Biochemist: The target is a bacterial ABM domain-containing protein, and the site is a mostly helical patch of its surface. The binder is an antibody Fv, numbered sequentially along each chain.

Target: MNEFKTENKPFVLIARIHVKPGNVDQYLEIAAKVDAEVENSEPGMLFHNFDADPSDPLSFTWTEVYKNDAALIAHINNPPVQGYVEQHAELGDGFEIEIYGELGEEAIEAVKALGVPFKHFVTTDVGYVRQSITG

Starting binder: VH: EVQLVQSGAEVKKPGSSVKVSCKASGYTFRIYQMSWVRQAPGQGLEWMGEILPLLDIIYYAQKFQGRVTITADESTSTAYMELSSLRSEDTAVYYCARRKLMGFLLDYWGQGTLVTVSS VL: NFMLTQPHSVSESPGKTVTISCTRSSGDIRSHSVQWYQQRPGSAPTTVIYRYSERPSGVPDRFSGSIDSSSNSASLTISGLKTEDEADYYCQSGDVSPAIRVFGGGTKLTVL

The two are predicted to dock like this:
């Protein structure tokens, strides 16, 4: 019997985005579209926000809070997200990932398979998640 | 080495059902989507649906909605496709194919399973 | 609900160049990337091009892919044609919301 693992161990992912000159308006369009699709299809994405770097008009950050590892795997396999990443390859020229918190080996495997710079900040066990975040 | 090994050929009567298996090895089965694609004799490829085993997230092609059931067993790393109410036009080779993480490529394919529906 | 239209067959002599088109009937060809598969009789398909123009390891660089937004199409080009290139070729695209995948009708390439 397969045990479905949905332990609520939220973690934070930061995706650092650099956009090619002249492409910001088009990039904001694809970002807004994928943001809406994620909201409608990914209940395990607890926070999903695209923000501008105040010191570089071509730099942006996705800040994402995942409920657990399964939420990340769902995100990576979500067709609108895959479409957005392919559009990034044409409109952008930087895509880097940082993850903060506990992450299982299969989730690490999935992130590494994306082929972008990736840094995992492993928990020191100093910290907490309030139950109101996990529901 | 990634491998997808499918169950053997089947001969079925109209109105019956068939369940084709696809045993995966050489990768972490539950985090990759598995697609099912069929090919009638002398015809092209036709997508039937796909599953993400970890979460049982399933998409079906509209043409097969209501007749196809796609499942996965993580403990055996095996995906299944069951097609019910078989007709002669369901005679085809049925393939499983793994979808690459990130993107739309079907990067590894099973050897195919011939299902013959004859009256 | 769209179709991908390919020519039914193409033929060309060894050493020449052939181009196989894949035209999307509705929606933008850029909304979902195009993959190209080669299939020999009795065998499962194998990849020759993905994401419009990328070539997997082991595929000769005489295989290339492109898109033409004005005709809403993708193309597979095979230069320096060899007899072993004789096969059926399928394009594949789709949509992401809702998730659907569509194959072209296939093109039989004959090398004379």
């Amino acid at each position: 019997m397969n045990e479905f693992k949905t332990e609520n161990k939220p973690f934070v992912l930061i995706a650092r985005i650099h956009v090619k000159p002249g492409n910001v308006d088009q990039y904001l369009e694809i970002a807004a579209k994928v943001d809406a699709e994620v909201e409608n299809s990914e209940p395990g994405m607890l926070f999903h926000n695209f923000d501008a770097d105040p010191s570089d008009p071509l730099s942006f950050t996705w800040t994402e809070v995942y409920k657990n590892d399964a939420a990340l795997i769902a995100h990576i396999n979500n067709p609108p997200v895959q479409g957005y990443v392919e559009q990034h390859a044409e409109l952008g020229d930087g895509f880097e990932i940082e993850i903060y918190g506990e992450l299982g080996e299969e989730a690490i495997e999935a992130v590494k398979a994306l082929g972008v710079p990736f840094k995992h900040f492993v928990t020191t066990d100093v910290g907490y998640v309030r139950q109101s975040i996990t529901g | 080495e990634v491998q997808l090994v499918q169950s053997g050929a089947e001969v079925k009567k109209p109105g019956s059902s068939v369940k084709v298996s696809c045993k995966a090895s050489g990768y972490t089965f539950r985090i990759y989507q598995m697609s099912w694609v069929r090919q009638a004799p002398g015809q092209g490829l036709e997508w039937m649906g796909e599953i993400l085993p970890l979460l049982d997230i399933i998409y079906y092609a509209q043409k097969f909605q209501g007749r196809v059931t796609i499942t996965a067993d993580e403990s055996t790393s095996t995906a299944y496709m069951e097609l019910s109410s078989l007709r002669s036009e369901d005679t085809a080779v049925y393939y499983c194919a793994r979808r690459k993480l990130m993107g739309f490529l079907l990067d590894y394919w099973g050897q195919g399973t011939l299902v013959t529906v004859s009256s | 609900n769209f179709m991908l239209t390919q020519p039914h067959s193409v033929s060309e002599s060894p050493g020449k160049t052939v181009t196989i088109s894949c035209t999307r009937s509705s929606g933008d060809i850029r909304s979902h990337s195009v993959q190209w598969y080669q299939q020999r009789p009795g065998s499962a398909p194998t990849t020759v091009i993905y994401r419009y123009s990328e070539r997997p390891s082991g595929v000769p660089d005489r295989f290339s892919g492109s898109i033409d937004s004005s005709s809403n199409s993708a193309s597979l080009t095979i230069s320096g044609l060899k007899t072993e290139d004789e096969a059926d070729y399928y394009c594949q695209s789709g949509d992401v919301s809702p998730a659907i995948r569509v194959f072209g009708g296939g093109t039989k390439l004959t090398v004379l």

Structural biologist: All the structures and binding outcomes here are computed predictions, not measurements. Any residue without a heavy-chain or light-chain label is the target's.

Biochemist: The first trial is heavy-chain T28S + light-chain S31T + S33F + V96S. The original threonine meets target E106 and E109, the first serine lacks a steady partner, the second hydrogen-bonds to E86, and the valine rests against P79 and P80. A gain or a loss for binding?

Structural biologist: A predicted gain, so this becomes the parent sequence. Light-chain T31 reaches Q87 and E90, and light-chain F33 lies against E86 and A89. Heavy-chain S28 keeps both partners, while light-chain S96 keeps P79. Broader coverage of the helix may explain it, though no swap is isolated.

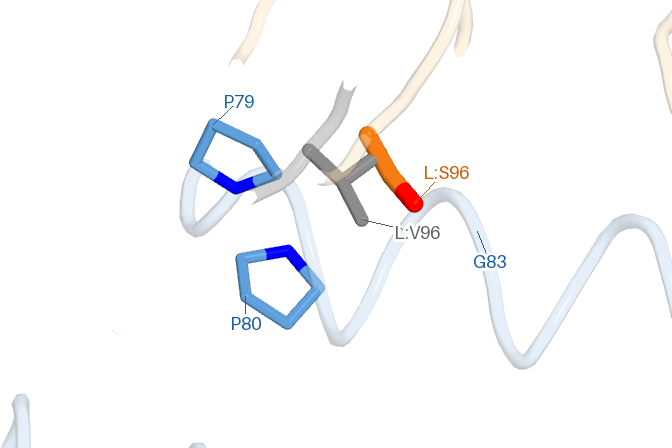
Light-chain V96S near P79, P80 and G83, with the old side chain gray, the new one orange and target residues blue. Throughout, dashed lines are the polar contacts of just the one model drawn; the text follows the consensus of the predictions, so the two can differ.

Biochemist: Heavy-chain S28N + I31Q replaces that serine and an isoleucine touching I73, E106 and A110. Is binding unaffected?

Structural biologist: No, predicted binding drops sharply. The asparagine bonds to E106 instead of E109, and the glutamine keeps I73 but loses E106 and A110. Nearby hydrophobic contacts also disappear, suggesting that polar amides fit this patch poorly.

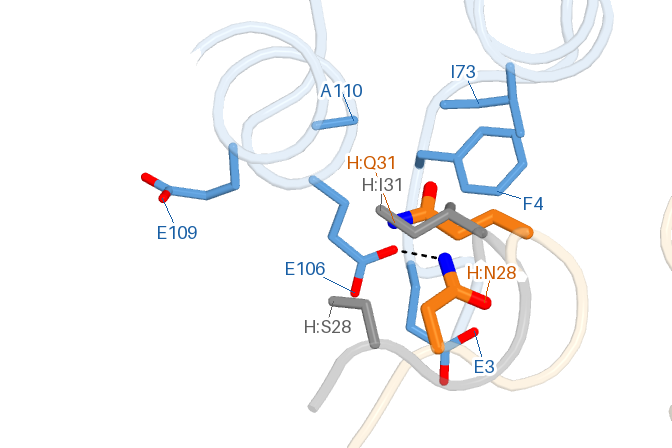
Heavy-chain S28N + I31Q with target I73, E106, E109 and A110.

Biochemist: Take heavy-chain R30H + Y59V + K100V + light-chain R30H. The arginines form salt bridges with E106 and E90 respectively, the tyrosine meets P79, and the lysine grazes A113. Briefly, the effect on binding?

Structural biologist: It is badly impaired in the prediction. The histidines reach the same glutamates without salt bridges, and neither valine makes steady contact. Histidine is mostly neutral, so lost charge pairing probably contributes.

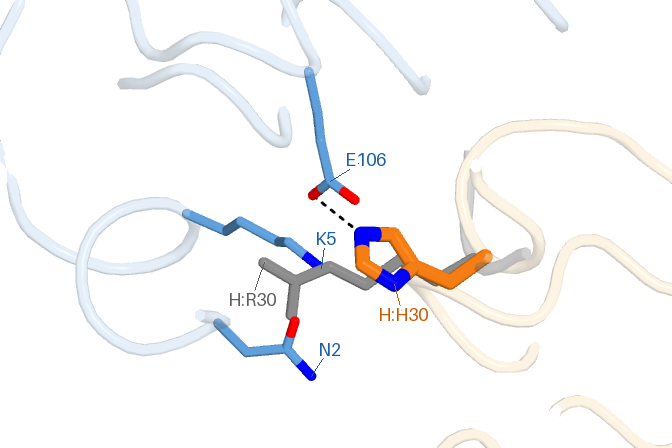
Heavy-chain R30H with target N2, K5 and E106.

Biochemist: Heavy-chain M102K + light-chain F33S replaces a methionine nestled among I76, V81, Q82, V85 and L114, and the ring against E86 and A89. True or false: this costs binding.

Structural biologist: True, the predicted loss is large. The lysine keeps only V85 and L114, and the serine bonds to E86 but loses A89. Putting a charge in a greasy pocket is a plausible cost.

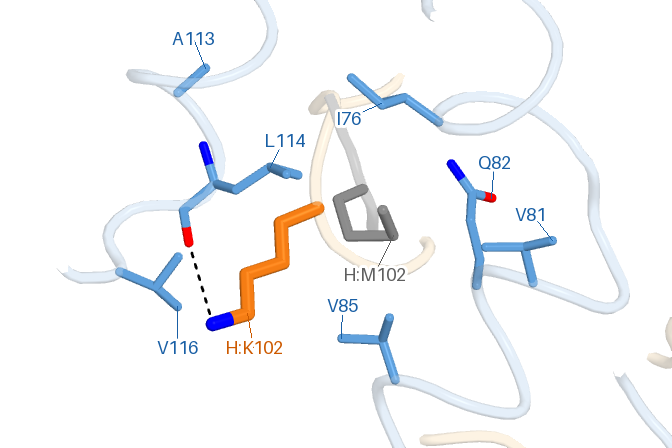
Heavy-chain M102K among target I76, V81, V85 and L114.

Biochemist: Say we introduce heavy-chain S28D + light-chain R101A. The serine bonds to E109 beside E106, and the arginine brushes Q82. Gain, loss or no real change?

Structural biologist: A large predicted loss. The binder cannot be placed reliably, so its contacts are unknown, but both glutamates could repel an aspartate.

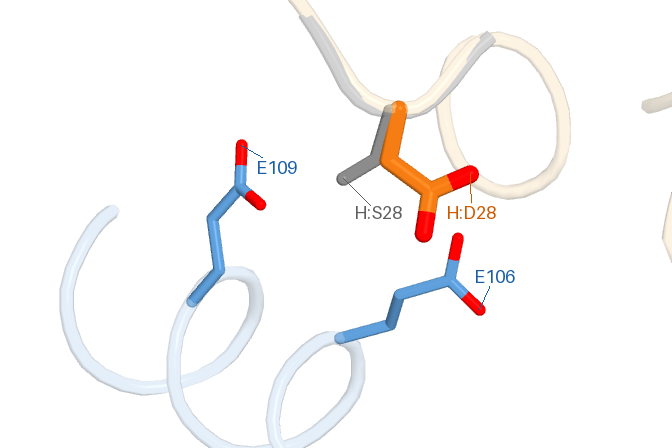
Heavy-chain S28D, laid onto the parent's pose, beside target E106 and E109.

Biochemist: In heavy-chain Q33K + light-chain H32N, the glutamine rests against N77 and the histidine skims E86. Would that be a gain or a loss?

Structural biologist: A steep predicted loss, with no dependable binding arrangement. Lysine may suit N77 less than a neutral amide does, but either swap could be responsible.

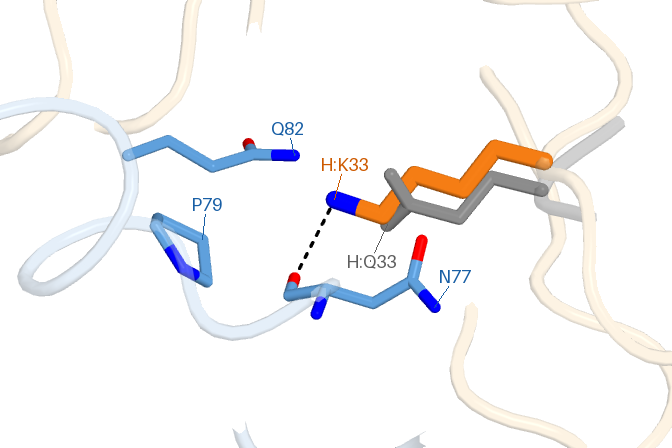
Heavy-chain Q33K with target N77, P79 and Q82.

Biochemist: Heavy-chain Q33K + M102G + G103S + light-chain S96T changes that glutamine, the pocket methionine, a glycine grazing Q82 and the serine on P79. Is it true that binding stays put?

Structural biologist: No, it is predicted to drop. The lysine bonds to the backbone of N77, the new glycine hardly reaches the pocket, the new serine grazes Q82, and the threonine adds G83. These contacts do not single out a cause.

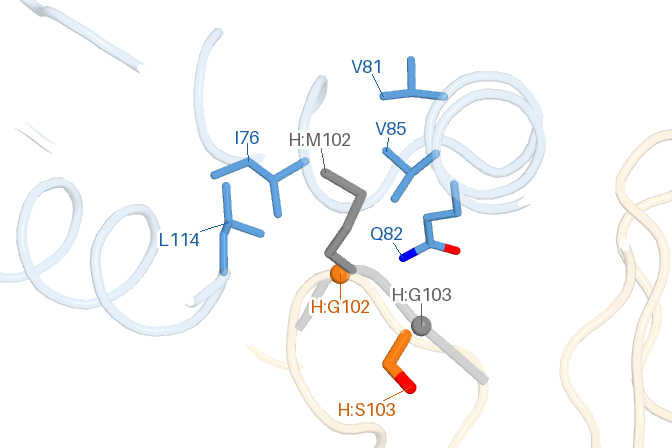
Heavy-chain M102G + G103S with target I76, Q82 and L114.

Biochemist: Heavy-chain L54V + light-chain F33Q alters a leucine against A70 and I73, and the ring on E86 and A89. In brief, what happens to binding?

Structural biologist: It suffers greatly in the model, and the placement is too uncertain to read contacts. A shorter valine and a polar glutamine might each weaken nonpolar packing.

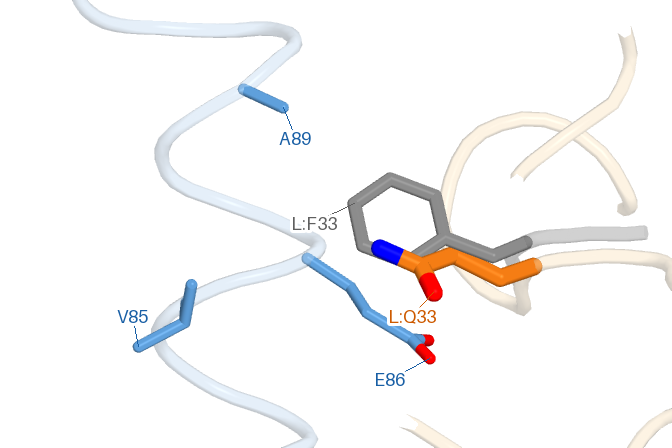
Light-chain F33Q beside target V85, E86 and A89.

Biochemist: Light-chain S96T + I100V changes the serine on P79 and an isoleucine with no consistent partner. True or false: some binding is lost.

Structural biologist: False, predicted binding is about the same. The threonine adds G83 and the valine makes no steady contact. These conservative swaps seem tolerated, but neither is carried forward.

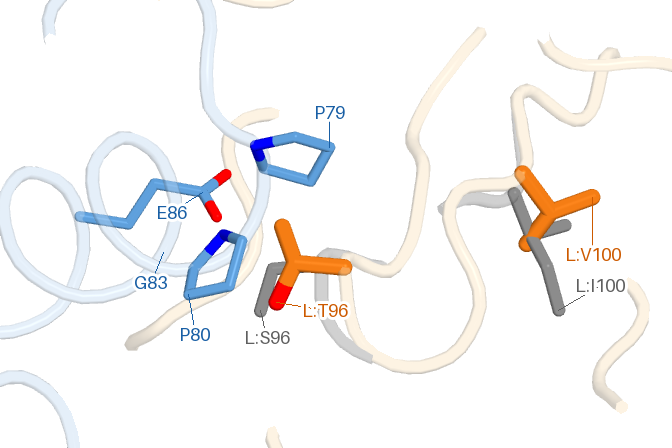
Light-chain S96T + I100V with target P79, P80 and G83.

Biochemist: Suppose we make heavy-chain I31N + F104K + light-chain T31R + H32K. The isoleucine touches I73, E106 and A110, the phenylalanine E86, and the threonine Q87 and E90, while the histidine skims E86. Gain, loss or little change?

Structural biologist: A large predicted loss, without a trustworthy complex to inspect. Positive charge near the glutamates apparently cannot make up for the packing removed.

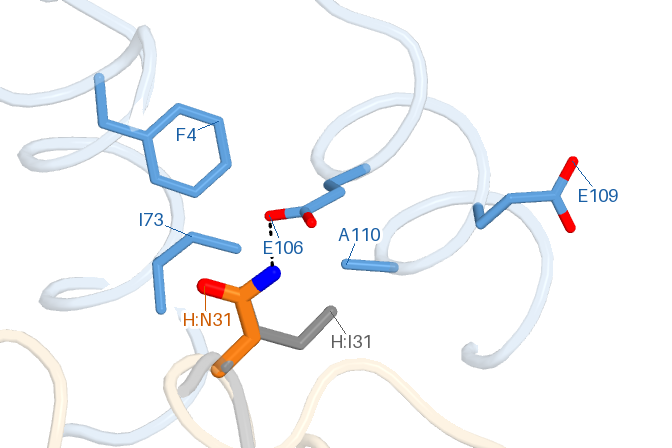
Heavy-chain I31N with target I73, E106 and A110.

Biochemist: Heavy-chain S28E + light-chain F33S replaces the serine bonded to E109 and the ring on E86 and A89. Does binding gain or lose?

Structural biologist: It loses heavily in the prediction. The new glutamate sits close to E106, where like charges probably repel. The light-chain serine bonds to E86 but again gives up A89.

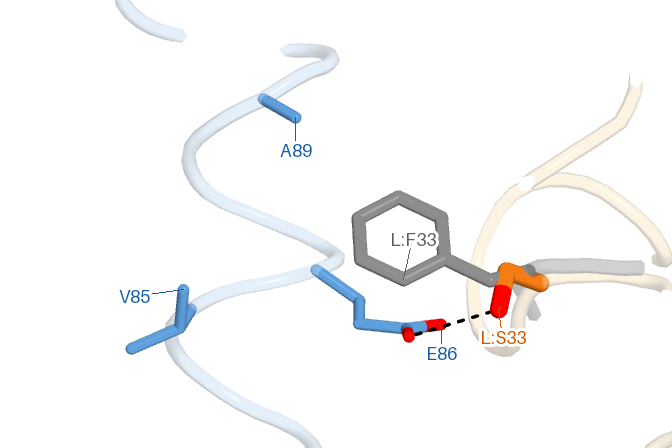
Light-chain F33S beside target V85, E86 and A89.

Biochemist: Now heavy-chain L54N + light-chain R51S + S96I + A99D. The leucine meets A70 and I73, the arginine brushes A89, and the serine and alanine both touch P79. Would binding be unaffected?

Structural biologist: No, modelled binding falls steeply, and no reliable placement emerges. Polar or charged groups facing I73 and P79 may be unwelcome, though there are no contacts to confirm it.

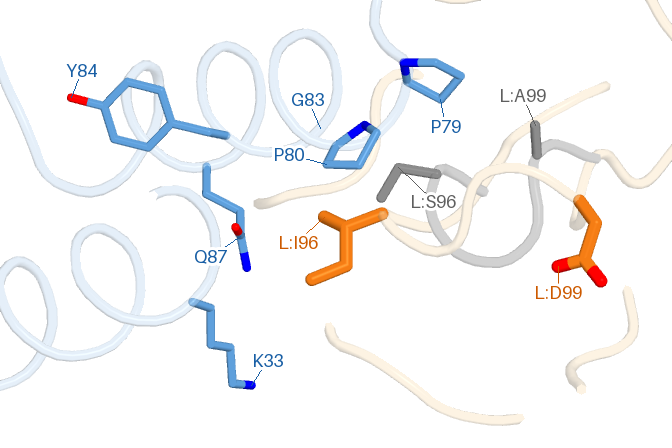
Light-chain S96I + A99D with target P79, P80 and G83.

Biochemist: Heavy-chain L52Q + M102V + light-chain R51V + S96W changes a leucine on I73 and N77, the pocket methionine, the arginine near A89 and the serine on P79. Briefly, the effect?

Structural biologist: Essentially none is predicted, so the parent sequence stays. The glutamine loses I73, the heavy-chain valine keeps only V85, and the light-chain valine has no steady partner. The tryptophan keeps P79, adds Q82 and bonds to E86, perhaps offsetting those losses.

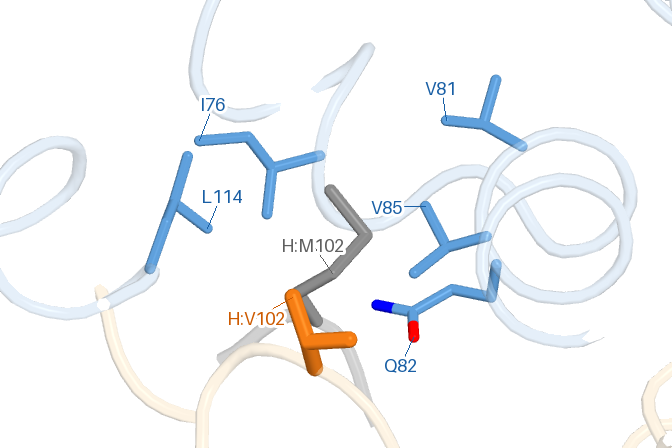
Heavy-chain M102V among target I76, V85 and L114.

Biochemist: Heavy-chain M102K + light-chain E54D replaces the pocket methionine and a glutamate with no stable target contact. True or false: binding pays a price.

Structural biologist: True, a large one in the prediction. The lysine retains only L114, bonding to its backbone. The aspartate makes no steady contact either, so charge in the hydrophobic pocket is the likelier cause.

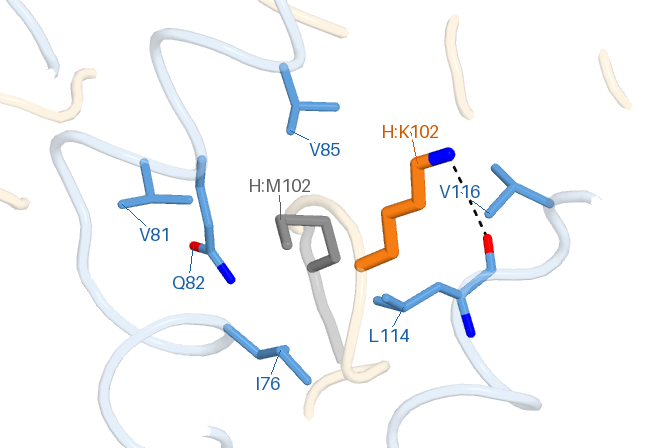
Heavy-chain M102K with target V85, L114 and V116.

Biochemist: Say we build heavy-chain Q33L + light-chain F33L, changing the glutamine on N77 and the ring on E86 and A89. Gain, loss or no real change?

Structural biologist: A large predicted loss. The heavy-chain leucine still touches N77, and the light-chain leucine keeps E86 but misses A89. Such modest shifts explain little, though N77 may prefer a polar neighbour.

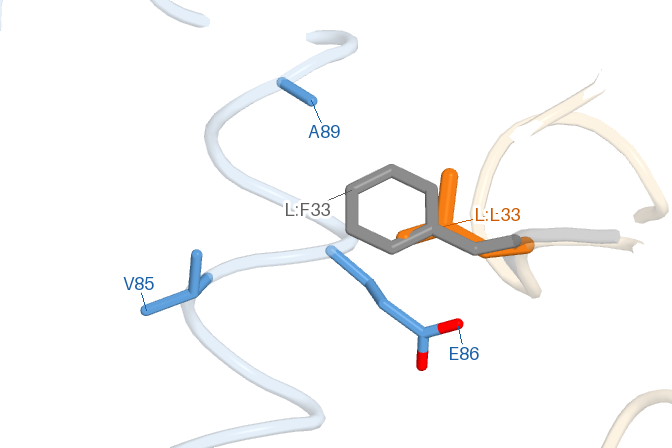
Light-chain F33L beside target V85, E86 and A89.

Biochemist: Heavy-chain Y59M + light-chain R30K replaces the tyrosine on P79 and the arginine paired with E90. A gain or a loss?

Structural biologist: Neither, by the prediction, and the parent sequence stands. Methionine still covers P79 and lysine keeps the salt bridge, so each seems to do its predecessor's job.

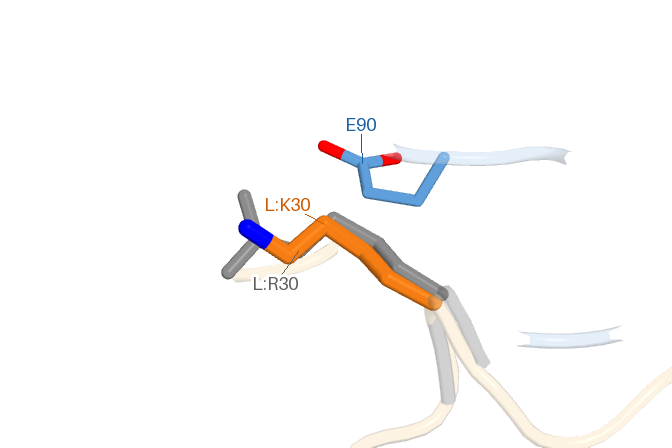
Light-chain R30K with target E90.

Biochemist: Heavy-chain M102G + light-chain R101I removes the pocket methionine and the arginine brushing Q82. Is it true that binding is unaffected?

Structural biologist: No, predicted binding rises, and this becomes the parent sequence. The glycine only skims the pocket, and the isoleucine has no steady contact. Elsewhere, heavy-chain Q33 gains a hydrogen bond to the N77 backbone and heavy-chain R99 one to Q82, while some packing on I76 and P79 goes. The loops may settle differently, but the same glycine appears in an earlier losing combination, so it cannot take the credit alone.

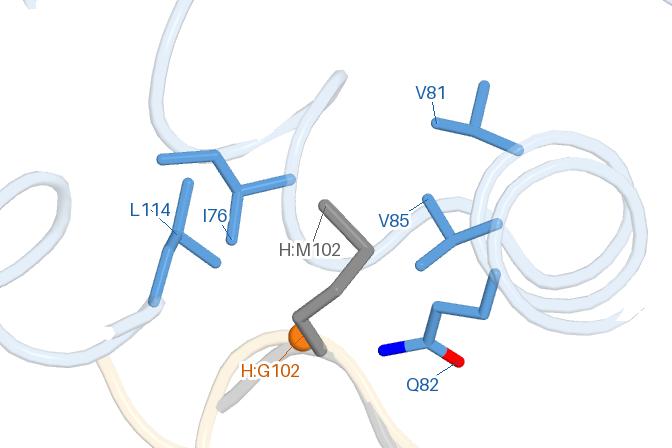
Heavy-chain M102G among target I76, Q82, V85 and L114.

Biochemist: Which design comes out best overall?

Structural biologist: That one, predicted to bind far better than the start, with a confidently modelled interface. It carries heavy-chain T28S + M102G and light-chain S31T + S33F + V96S + R101I.

Final binder: VH: EVQLVQSGAEVKKPGSSVKVSCKASGYSFRIYQMSWVRQAPGQGLEWMGEILPLLDIIYYAQKFQGRVTITADESTSTAYMELSSLRSEDTAVYYCARRKLGGFLLDYWGQGTLVTVSS VL: NFMLTQPHSVSESPGKTVTISCTRSSGDIRTHFVQWYQQRPGSAPTTVIYRYSERPSGVPDRFSGSIDSSSNSASLTISGLKTEDEADYYCQSGDSSPAIIVFGGGTKLTVL

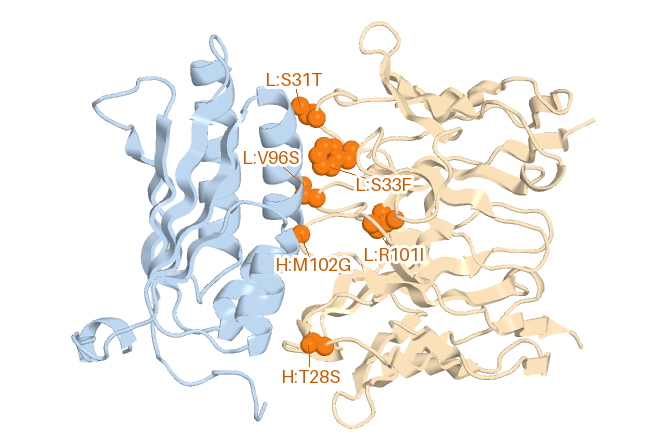
The whole final complex, with the target pale blue, the binder pale orange and side chains that differ from the start as orange spheres.

Biochemist: So what does this target want from a binder?

Structural biologist: The predictions favor positive charges facing its glutamates: arginine at heavy-chain 30 for E106, and arginine or lysine at light-chain 30 for E90. They favor hydrophobic side chains at heavy-chain 31 and 54 against I73, and phenylalanine at light-chain 33 over E86 and A89. The favored polar contacts are a small hydroxyl at heavy-chain 28 for E109, heavy-chain Q33 for N77, heavy-chain R99 for Q82, and light-chain T31 for Q87 and E90. The surface around P79 accepts varied uncharged partners, and the pocket facing heavy-chain 102 need not be filled.

They disfavor lysine in that pocket, acids at heavy-chain 28, and polar replacements at heavy-chain 31 and 54. Since the swaps all come in combinations, each of these preferences remains an inference.